The target is a RelE/ParE family toxin of a type II toxin-antitoxin system, from the Bacteroidota/Chlorobiota group.

Target sequence: MKHVGVDQYWQRHDRLSPAIRKLVEHNFSVIKEYPNHPLLRLKKIDGIWSMRIGSRHRALAIEDGDTIIWFWIGTYRQYLKFIH

Starting nanobody, numbered sequentially along the chain: QVQLQESGGGLVQPGGSLRLSCAASGFTSSFKAMGWFRQAPGKEREFVAASSKDGGTTNYADSVKGRFTISTDNAKNTVYLQMNSLNSGDTAVYYCAARPGSSYSFSLEEFYIYWGQGTQVTVSS

The two are predicted to dock like this:
């Protein structure tokens, strides 16, 4: 399973605090080795995956064949606007 | 990989009409909606209209309601924007975009993953 981020994902990612970016790095190392790890709290709604990043952030992705495309990262409050 | 190609832009007099088209290739089942955004010189890009892939849900910016109509041809992965009663405020580069999910606000630019290169629409007297 290949993971890629689109430009808008990286733009948002790079504006996160160093602490949150470290959590992102950790979670991606976990998902690449243990894709079903329960602490990732992966959910899929309307074809969109969400991954928990600490208590207050989420990252969003879609599947395209064997590739996971990460297109958004932000706060949980911003994520709620996406799903509601 | 998804590619979007716009067509139909041009120069038109006030009160005139144009029809924009956007054809998508490489589309995956994850993409549920397509939309149009526009950007005038010196302004931020703004939402114009979007439609679910099946045409069942549409949304319009208030500034274009009643004048613009979005439609889809799902078999061709194509979205159309019929623009009537054009005025100088409609002058902009128009971008086609595609997004996953169709159950949420279509105006949120951050959820559109793929973008066309844009087509210029100029309304001048």
């Amino acid at each position: 399973m290949k993971h890629v981020g689109v430009d808008q994902y990286w733009q948002r990612h790079d504006r996160l605090s160093p602490a949150i970016r470290k959590l992102v790095e950790h979670n991606f190392s976990v998902i690449k080795e243990y894709p079903n790890h329960p602490l990732l709290r992966l959910k899929k709604i309307d074809g969109i995956w969400s991954m928990r990043i600490g208590s207050r952030h989420r990252a969003l992705a879609i599947e395209d064949g064997d590739t996971i495309i990460w297109f958004w990262i932000g706060t949980y409050r911003q994520y709620l606007k996406f799903i509601h | 990989q998804v590619q979007l190609q716009e067509s139909g832009g041009g120069l038109v007099q006030p009160g005139g009409s144009l029809r924009l088209s956007c054809a998508a290739s490489g589309f995956t089942s994850s993409f549920k909606a397509m939309g149009w955004f526009r950007q005038a010189p010196g302004k931020e890009r703004e939402f114009v209209a979007a439609s679910s892939k099946d045409g069942g849900t549409t949304n319009y910016a208030d500034s274009v309601k009643g004048r613009f109509t979005i439609s889809t041809d799902n078999a061709k992965n194509t979205v159309y924007l019929q623009m009537n009663s054009l005025n100088s405020g409609d002058t902009a580069v128009y971008y086609c975009a595609a997004r996953p999910g169709s159950s949420y606000s279509f105006s949120l630019e951050e959820f559109y993953i793929y973008w066309g290169q844009g087509t210029q629409v100029t309304v001048s007297s």

All structures here are computer models, and every effect on binding is predicted from them rather than measured.

## Mutant 1: Y104→K

Y104→K, in the nanobody's CDR3, is predicted to bind better than the starting design. The tyrosine lies against target F82 and I83, whereas the lysine only grazes target H84. The nanobody shifts, bringing its F27 against target E63 and D64 and letting its S103 hydrogen-bond to the backbone of target F82, while its S30, F31 and S102 give up contacts. The benefit may come from this rearrangement more than from the lysine itself. This mutant becomes the template, the best design so far, on which further mutations are made.

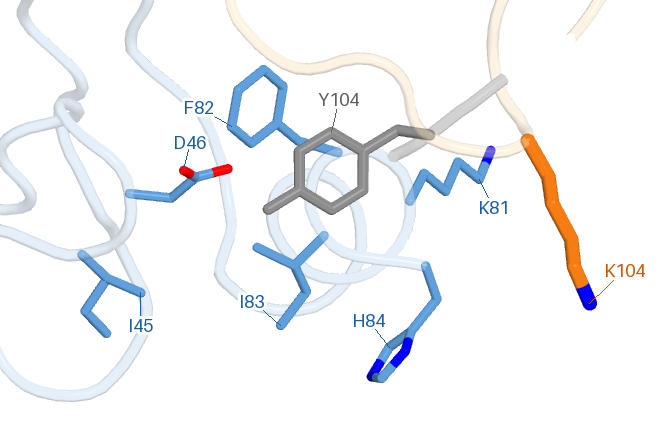
Y104→K beside target F82, I83 and H84, with the old side chain in gray, the new one in orange and target residues in blue. Dashes in these pictures mark polar contacts in a single prediction; a bond that most other predictions lack is treated as absent in the text.

## Mutant 2: G101→M

G101→M, in CDR3, is expected to hurt badly. The glycine makes only light contact with target I48, and with methionine the complex cannot be modelled reliably. The loop may have no room for a side chain here, or may need a backbone shape that glycine adopts most easily. The template keeps G101.

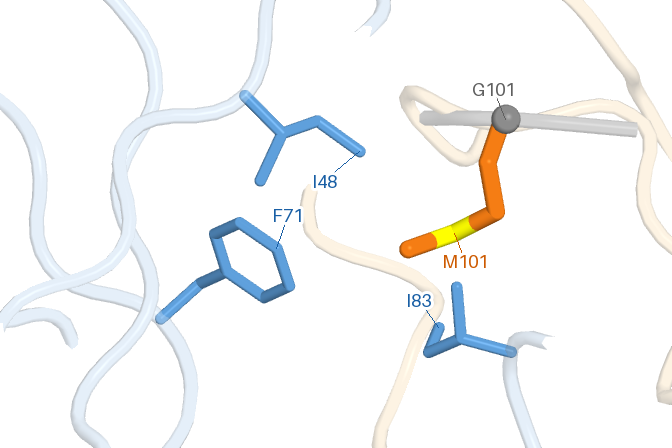
G101→M with target I48, F71 and I83.

## Mutant 3: S107→G + I113→V

The CDR3 pair S107→G + I113→V is predicted to be beneficial. Position 107 has no consistent contact with the target before or after. At 113, isoleucine touches target I62 and F71, and the shorter valine retains only F71. Elsewhere, nanobody S30, F31 and R99 settle against target G47, I62 and F82 respectively, and the recently gained contacts of F27 and S103 disappear. A more flexible, less bulky loop may seat differently, but neither mutation can be credited alone. Both enter the template.

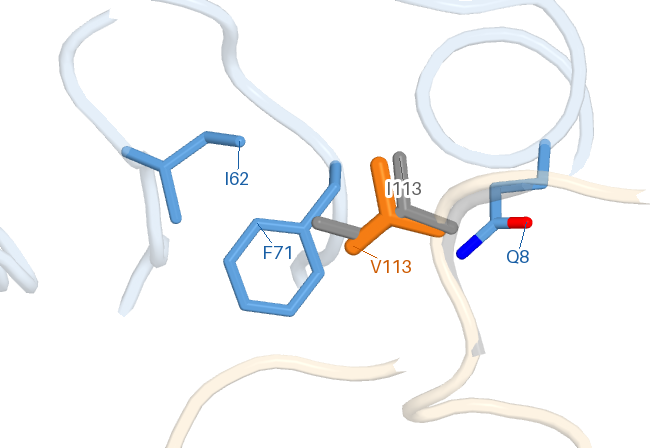
I113→V with target Q8, I62 and F71.

## Mutant 4: T28→R + Y112→N

With T28→R + Y112→N, the nanobody is predicted to bind far worse. In the template, T28 of CDR1 has no lasting target contact, while Y112 of CDR3 hydrogen-bonds through its backbone to target Q8. The mutant finds no dependable placement. Asparagine could make the same backbone bond, so the tyrosine ring may support the loop, although the arginine could also be responsible. Neither is kept.

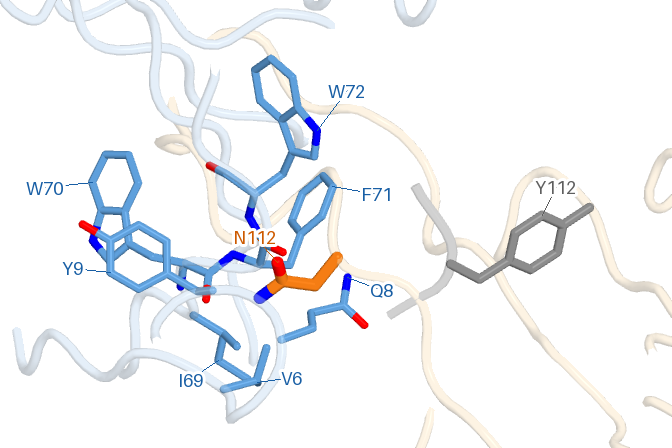
Y112→N, laid onto the template's pose, near target Q8, Y9, F71 and W72.

## Mutant 5: F111→L

F111→L is predicted to be neutral. This CDR3 phenylalanine rests against target L60, W72, K81 and F82, and leucine instead touches F71 and F82. The pose adjusts: nanobody E110 and V113 gain contacts as S30, R99 and P100 lose some. A smaller hydrophobic residue seems tolerable because its neighbours compensate. With no clear gain, F111 stays.

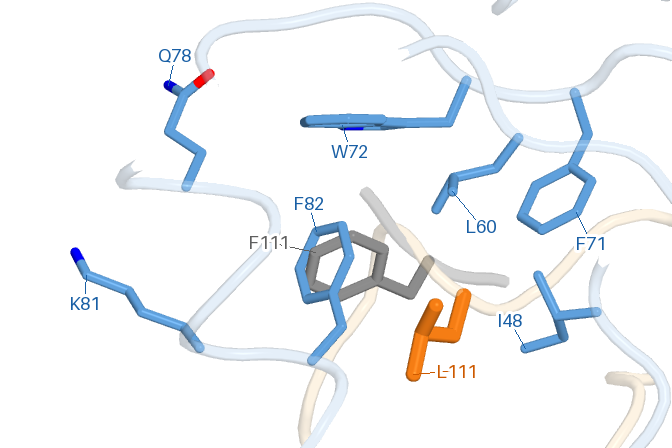
F111→L among target L60, F71, W72, K81 and F82.

## Mutant 6: P100→A + F111→S

P100→A + F111→S is predicted to be strongly deleterious. The CDR3 proline contacts target I48, I62, F71 and F82, of which alanine keeps I48 and F71. Serine at 111 reaches only target F82, and the nanobody shifts. Shrinking both residues probably leaves the target's hydrophobic surface poorly covered, though this pair cannot show how the loss divides. The template is unchanged.

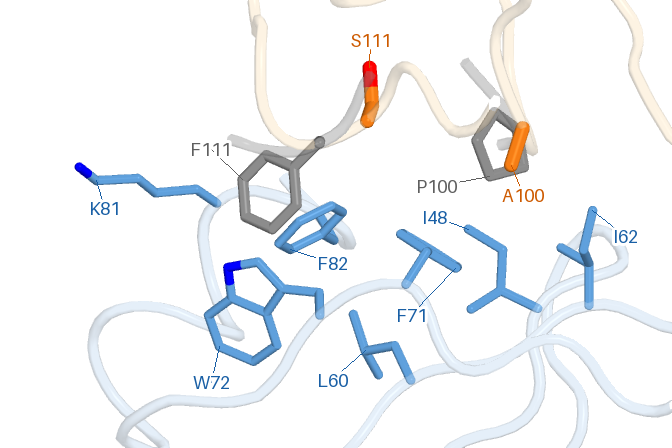
P100→A + F111→S with target I48, L60, I62, F71, W72 and F82.

## Mutant 7: Y112→H + Y114→R

Y112→H + Y114→R, at the end of CDR3, is expected to hurt greatly. The template's Y112 makes its backbone bond to target Q8, and Y114 brushes target I62, D64 and I69. No reliable binding arrangement emerges for the mutant, even though arginine could in principle pair with D64. One or both tyrosines may help shape the loop, and both are retained.

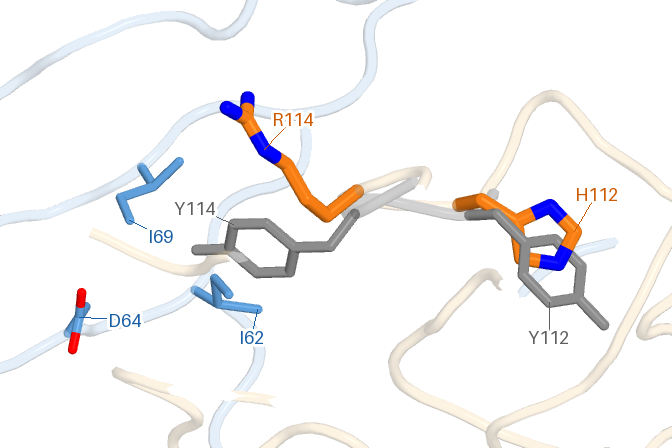
Y112→H + Y114→R with target I62, D64 and I69.

## Mutant 8: S30→M

The CDR1 mutant S30→M is predicted to bind worse. Serine sits against target G47, while methionine contacts target I62 instead. A small residue can closely approach the backbone at a glycine, and that fit may be worth more than another contact with I62, which the nanobody already touches. S30 remains.

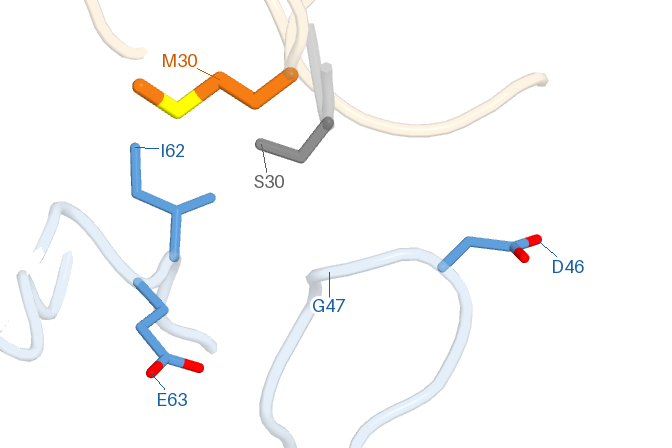
S30→M beside target D46, G47, I62 and E63.

## Mutant 9: F31→W

F31→W, also in CDR1, is predicted to be deleterious. Phenylalanine leans on target I62, but tryptophan holds no steady contact. A backbone-to-backbone hydrogen bond that the template makes between its K104 and target H84 is lost too. The larger ring may fit poorly and disturb the interface beyond its own site. It is not adopted.

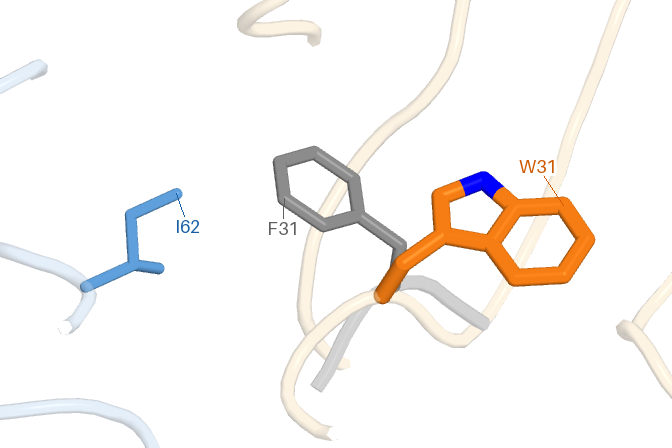
F31→W beside target I62.

## Mutant 10: F31→V + V113→R

Much worse binding is predicted for F31→V + V113→R. The template's F31 and V113 meet target I62 and F71 respectively, whereas the mutant cannot be placed with confidence. A long, charged arginine against a nonpolar surface is a plausible cause, but its effect is not separated from that of the smaller residue at 31. The template stands.

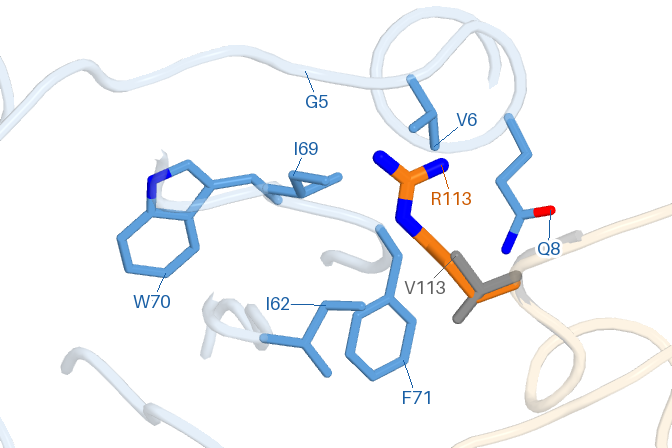
V113→R, laid onto the template's pose, near target Q8, I62, I69 and F71.

## Mutant 11: F111→S

On its own, F111→S is expected to hurt severely. Without the ring that lies against target L60, W72, K81 and F82, no convincing complex is found. The serine is therefore enough to cause a large predicted loss even with nanobody P100 intact. Since leucine is tolerated, position 111 appears to need hydrophobic bulk more than aromaticity. Phenylalanine is kept.

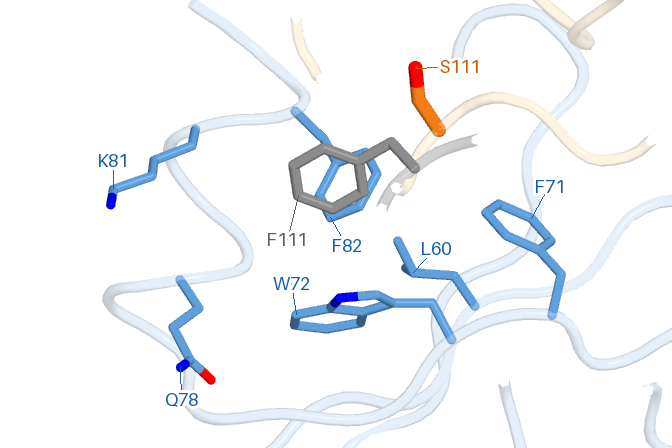
F111→S among target L60, W72, K81 and F82.

## Mutant 12: K104→L

The K104→L mutant is predicted to bind far worse. The backbone hydrogen bond to target H84 dwindles to a glancing contact. Nanobody S30, P100 and E110 also lose their packing against target G47, F82 and R12 respectively, while F27 and S103 regain contacts. Leucine has the same backbone groups as lysine, so the effect is presumably indirect. Lysine, now preferred to both tyrosine and leucine, may suit a partly exposed site, and it stays.

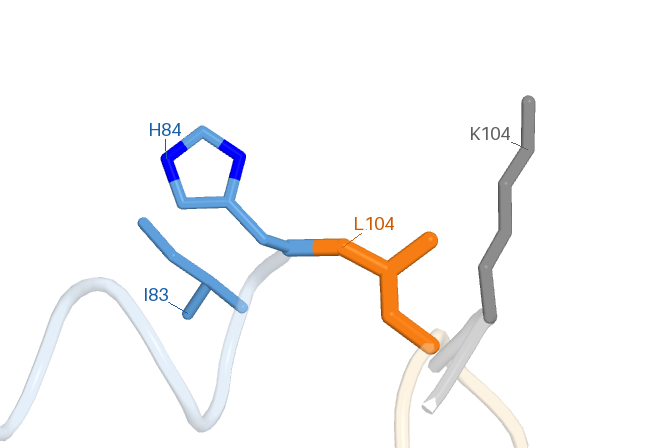
K104→L beside target I83 and H84.

## Mutant 13: K32→L + S102→L

K32→L + S102→L is expected to hurt. In CDR1, K32 forms a salt bridge with target D46, which the uncharged leucine hardly reaches. In CDR3, the faint contact of S102 with target F82 disappears. Nanobody T28 gains target D64, but K104 loses its bond to target H84 and E110 its packing against target R12. The broken charge pair is a likely contributor, though it is not tested alone. Both mutations are dropped.

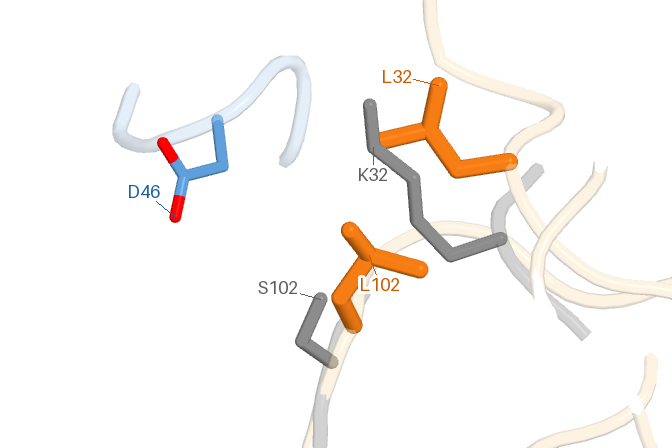
K32→L + S102→L with target D46.

## Mutant 14: E110→W

E110→W, in CDR3, is predicted to be highly deleterious. The glutamate hydrogen-bonds to target W72, lies against both W72 and R12, and bonds through its backbone to target Q8. With tryptophan, the nanobody has no well-defined position on the target. A bulky, uncharged ring probably cannot replace a carboxylate beside an arginine and a hydrogen-bond donor. E110 is retained.

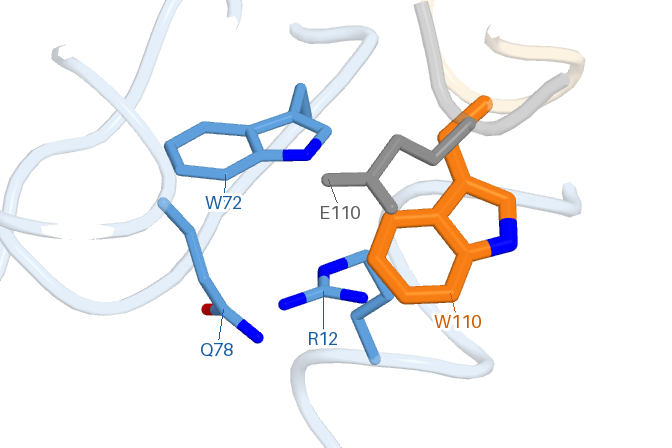
E110→W with target R12, W72 and Q78.

## Mutant 15: P100→F

P100→F is expected to hurt a great deal. Proline nestles among target I48, I62, F71 and F82, but phenylalanine yields no trustworthy model of the complex. Hydrophobic character alone seems insufficient here: proline's compact shape, its restraint of the backbone, or both may matter. The template keeps it.

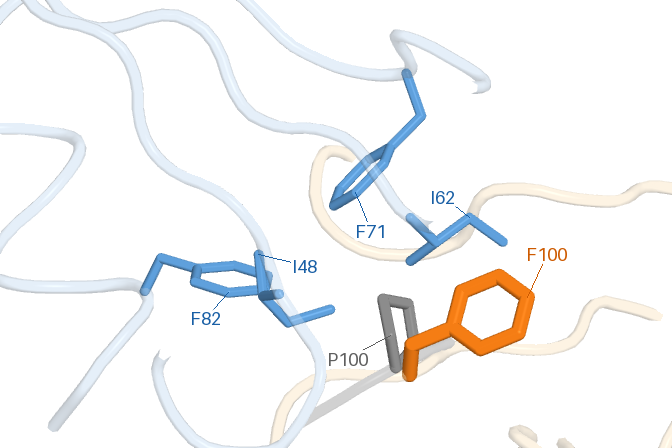
P100→F among target I48, I62, F71 and F82.

## Mutant 16: F31→I

F31→I is expected to help. Isoleucine only skims target I62, where phenylalanine makes fuller contact, and nanobody V113 now reaches I62 as well. Nanobody E110 loses its packing against target R12. Given the result with tryptophan, less bulk at 31 may let CDR3 sit better, although the contacts do not fully explain the gain. I31 joins the template.

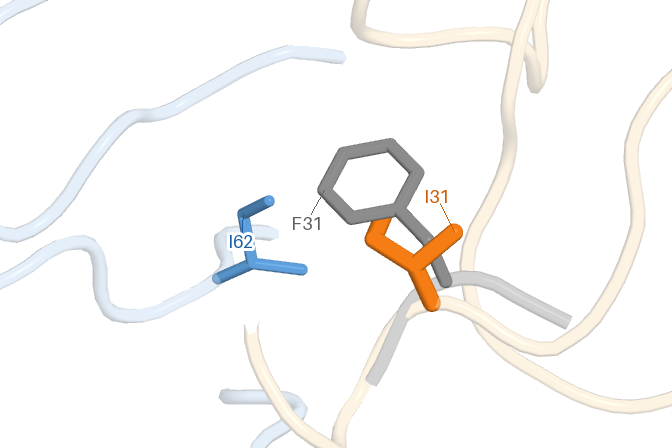
F31→I beside target I62.

## Mutant 17: K53→R + S102→A

With K53→R + S102→A, the nanobody is predicted to bind better. Position 53, in CDR2, makes no steady target contact with either residue. Alanine at 102 lightly touches target I83 as well as the F82 that serine grazes, and nanobody R99 gains a hydrogen bond to the backbone of F82. A small adjustment of CDR3 may account for the benefit, but the two mutations are not separated. Both are carried forward.

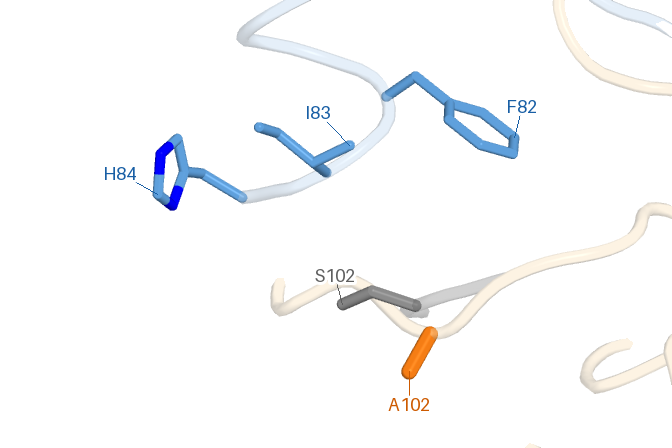
S102→A with target F82, I83 and H84.

## Mutant 18: E110→I

E110→I is predicted to be strongly deleterious. In the current template, the glutamate forms a salt bridge with target R12, alongside its hydrogen bonds to target W72 and Q8. Isoleucine offers neither charge nor a side-chain acceptor, and no reliable pose results. Two differently shaped hydrophobic replacements fare alike, suggesting that the carboxylate is what this site needs. The template is unchanged.

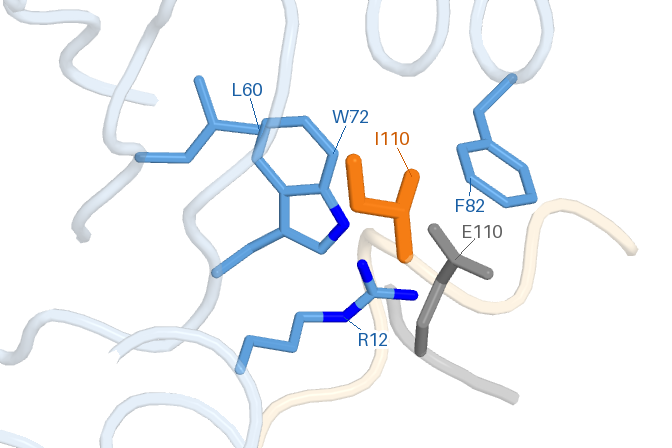
E110→I with target R12, L60, W72 and F82.

## What the target wants

The best design overall is mutant 17, which carries F31→I + K53→R + S102→A + Y104→K + S107→G + I113→V. It is predicted to bind far better than the starting nanobody, and its interface is modelled with confidence.

Final sequence: QVQLQESGGGLVQPGGSLRLSCAASGFTSSIKAMGWFRQAPGKEREFVAASSRDGGTTNYADSVKGRFTISTDNAKNTVYLQMNSLNSGDTAVYYCAARPGASKSFGLEEFYVYWGQGTQVTVSS

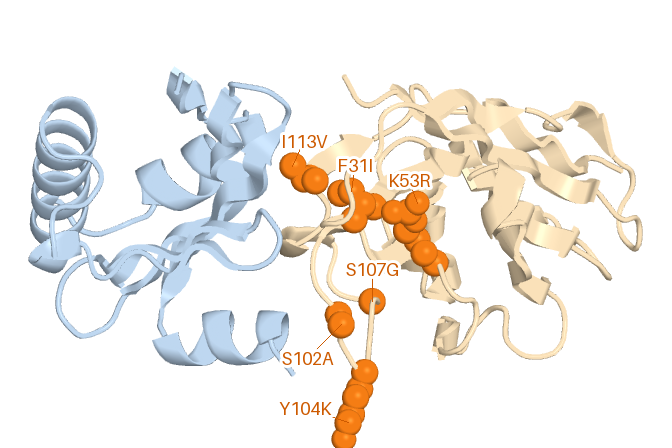
The final complex, with the target in pale blue, the nanobody in pale orange and the side chains that differ from the start as orange spheres.

The predictions favor a binder whose CDR3 covers the target's hydrophobic surface of I48, L60, I62, F71, W72 and F82 with side chains of fitting size. On the nanobody, that means a compact proline at 100, a substantial hydrophobic residue such as phenylalanine or leucine at 111, and a modest aliphatic one such as valine at 113.

Polar contacts complete the modelled interface. Nanobody E110 engages target Q8, R12 and W72, R99 and K104 hydrogen-bond to the target backbone at F82 and H84, and Y114 bonds to target D64. In CDR1, the predictions favor a small serine at 30, isoleucine over the aromatic residues tried at 31, and probably lysine at 32.

They disfavor added bulk at nanobody positions 30, 31, 100 and 101, serine at 111, and hydrophobic replacements for K104 or E110. Arginine at 113 and loss of the tyrosines at 112 and 114 also look unfavorable, though that evidence comes only from paired mutations.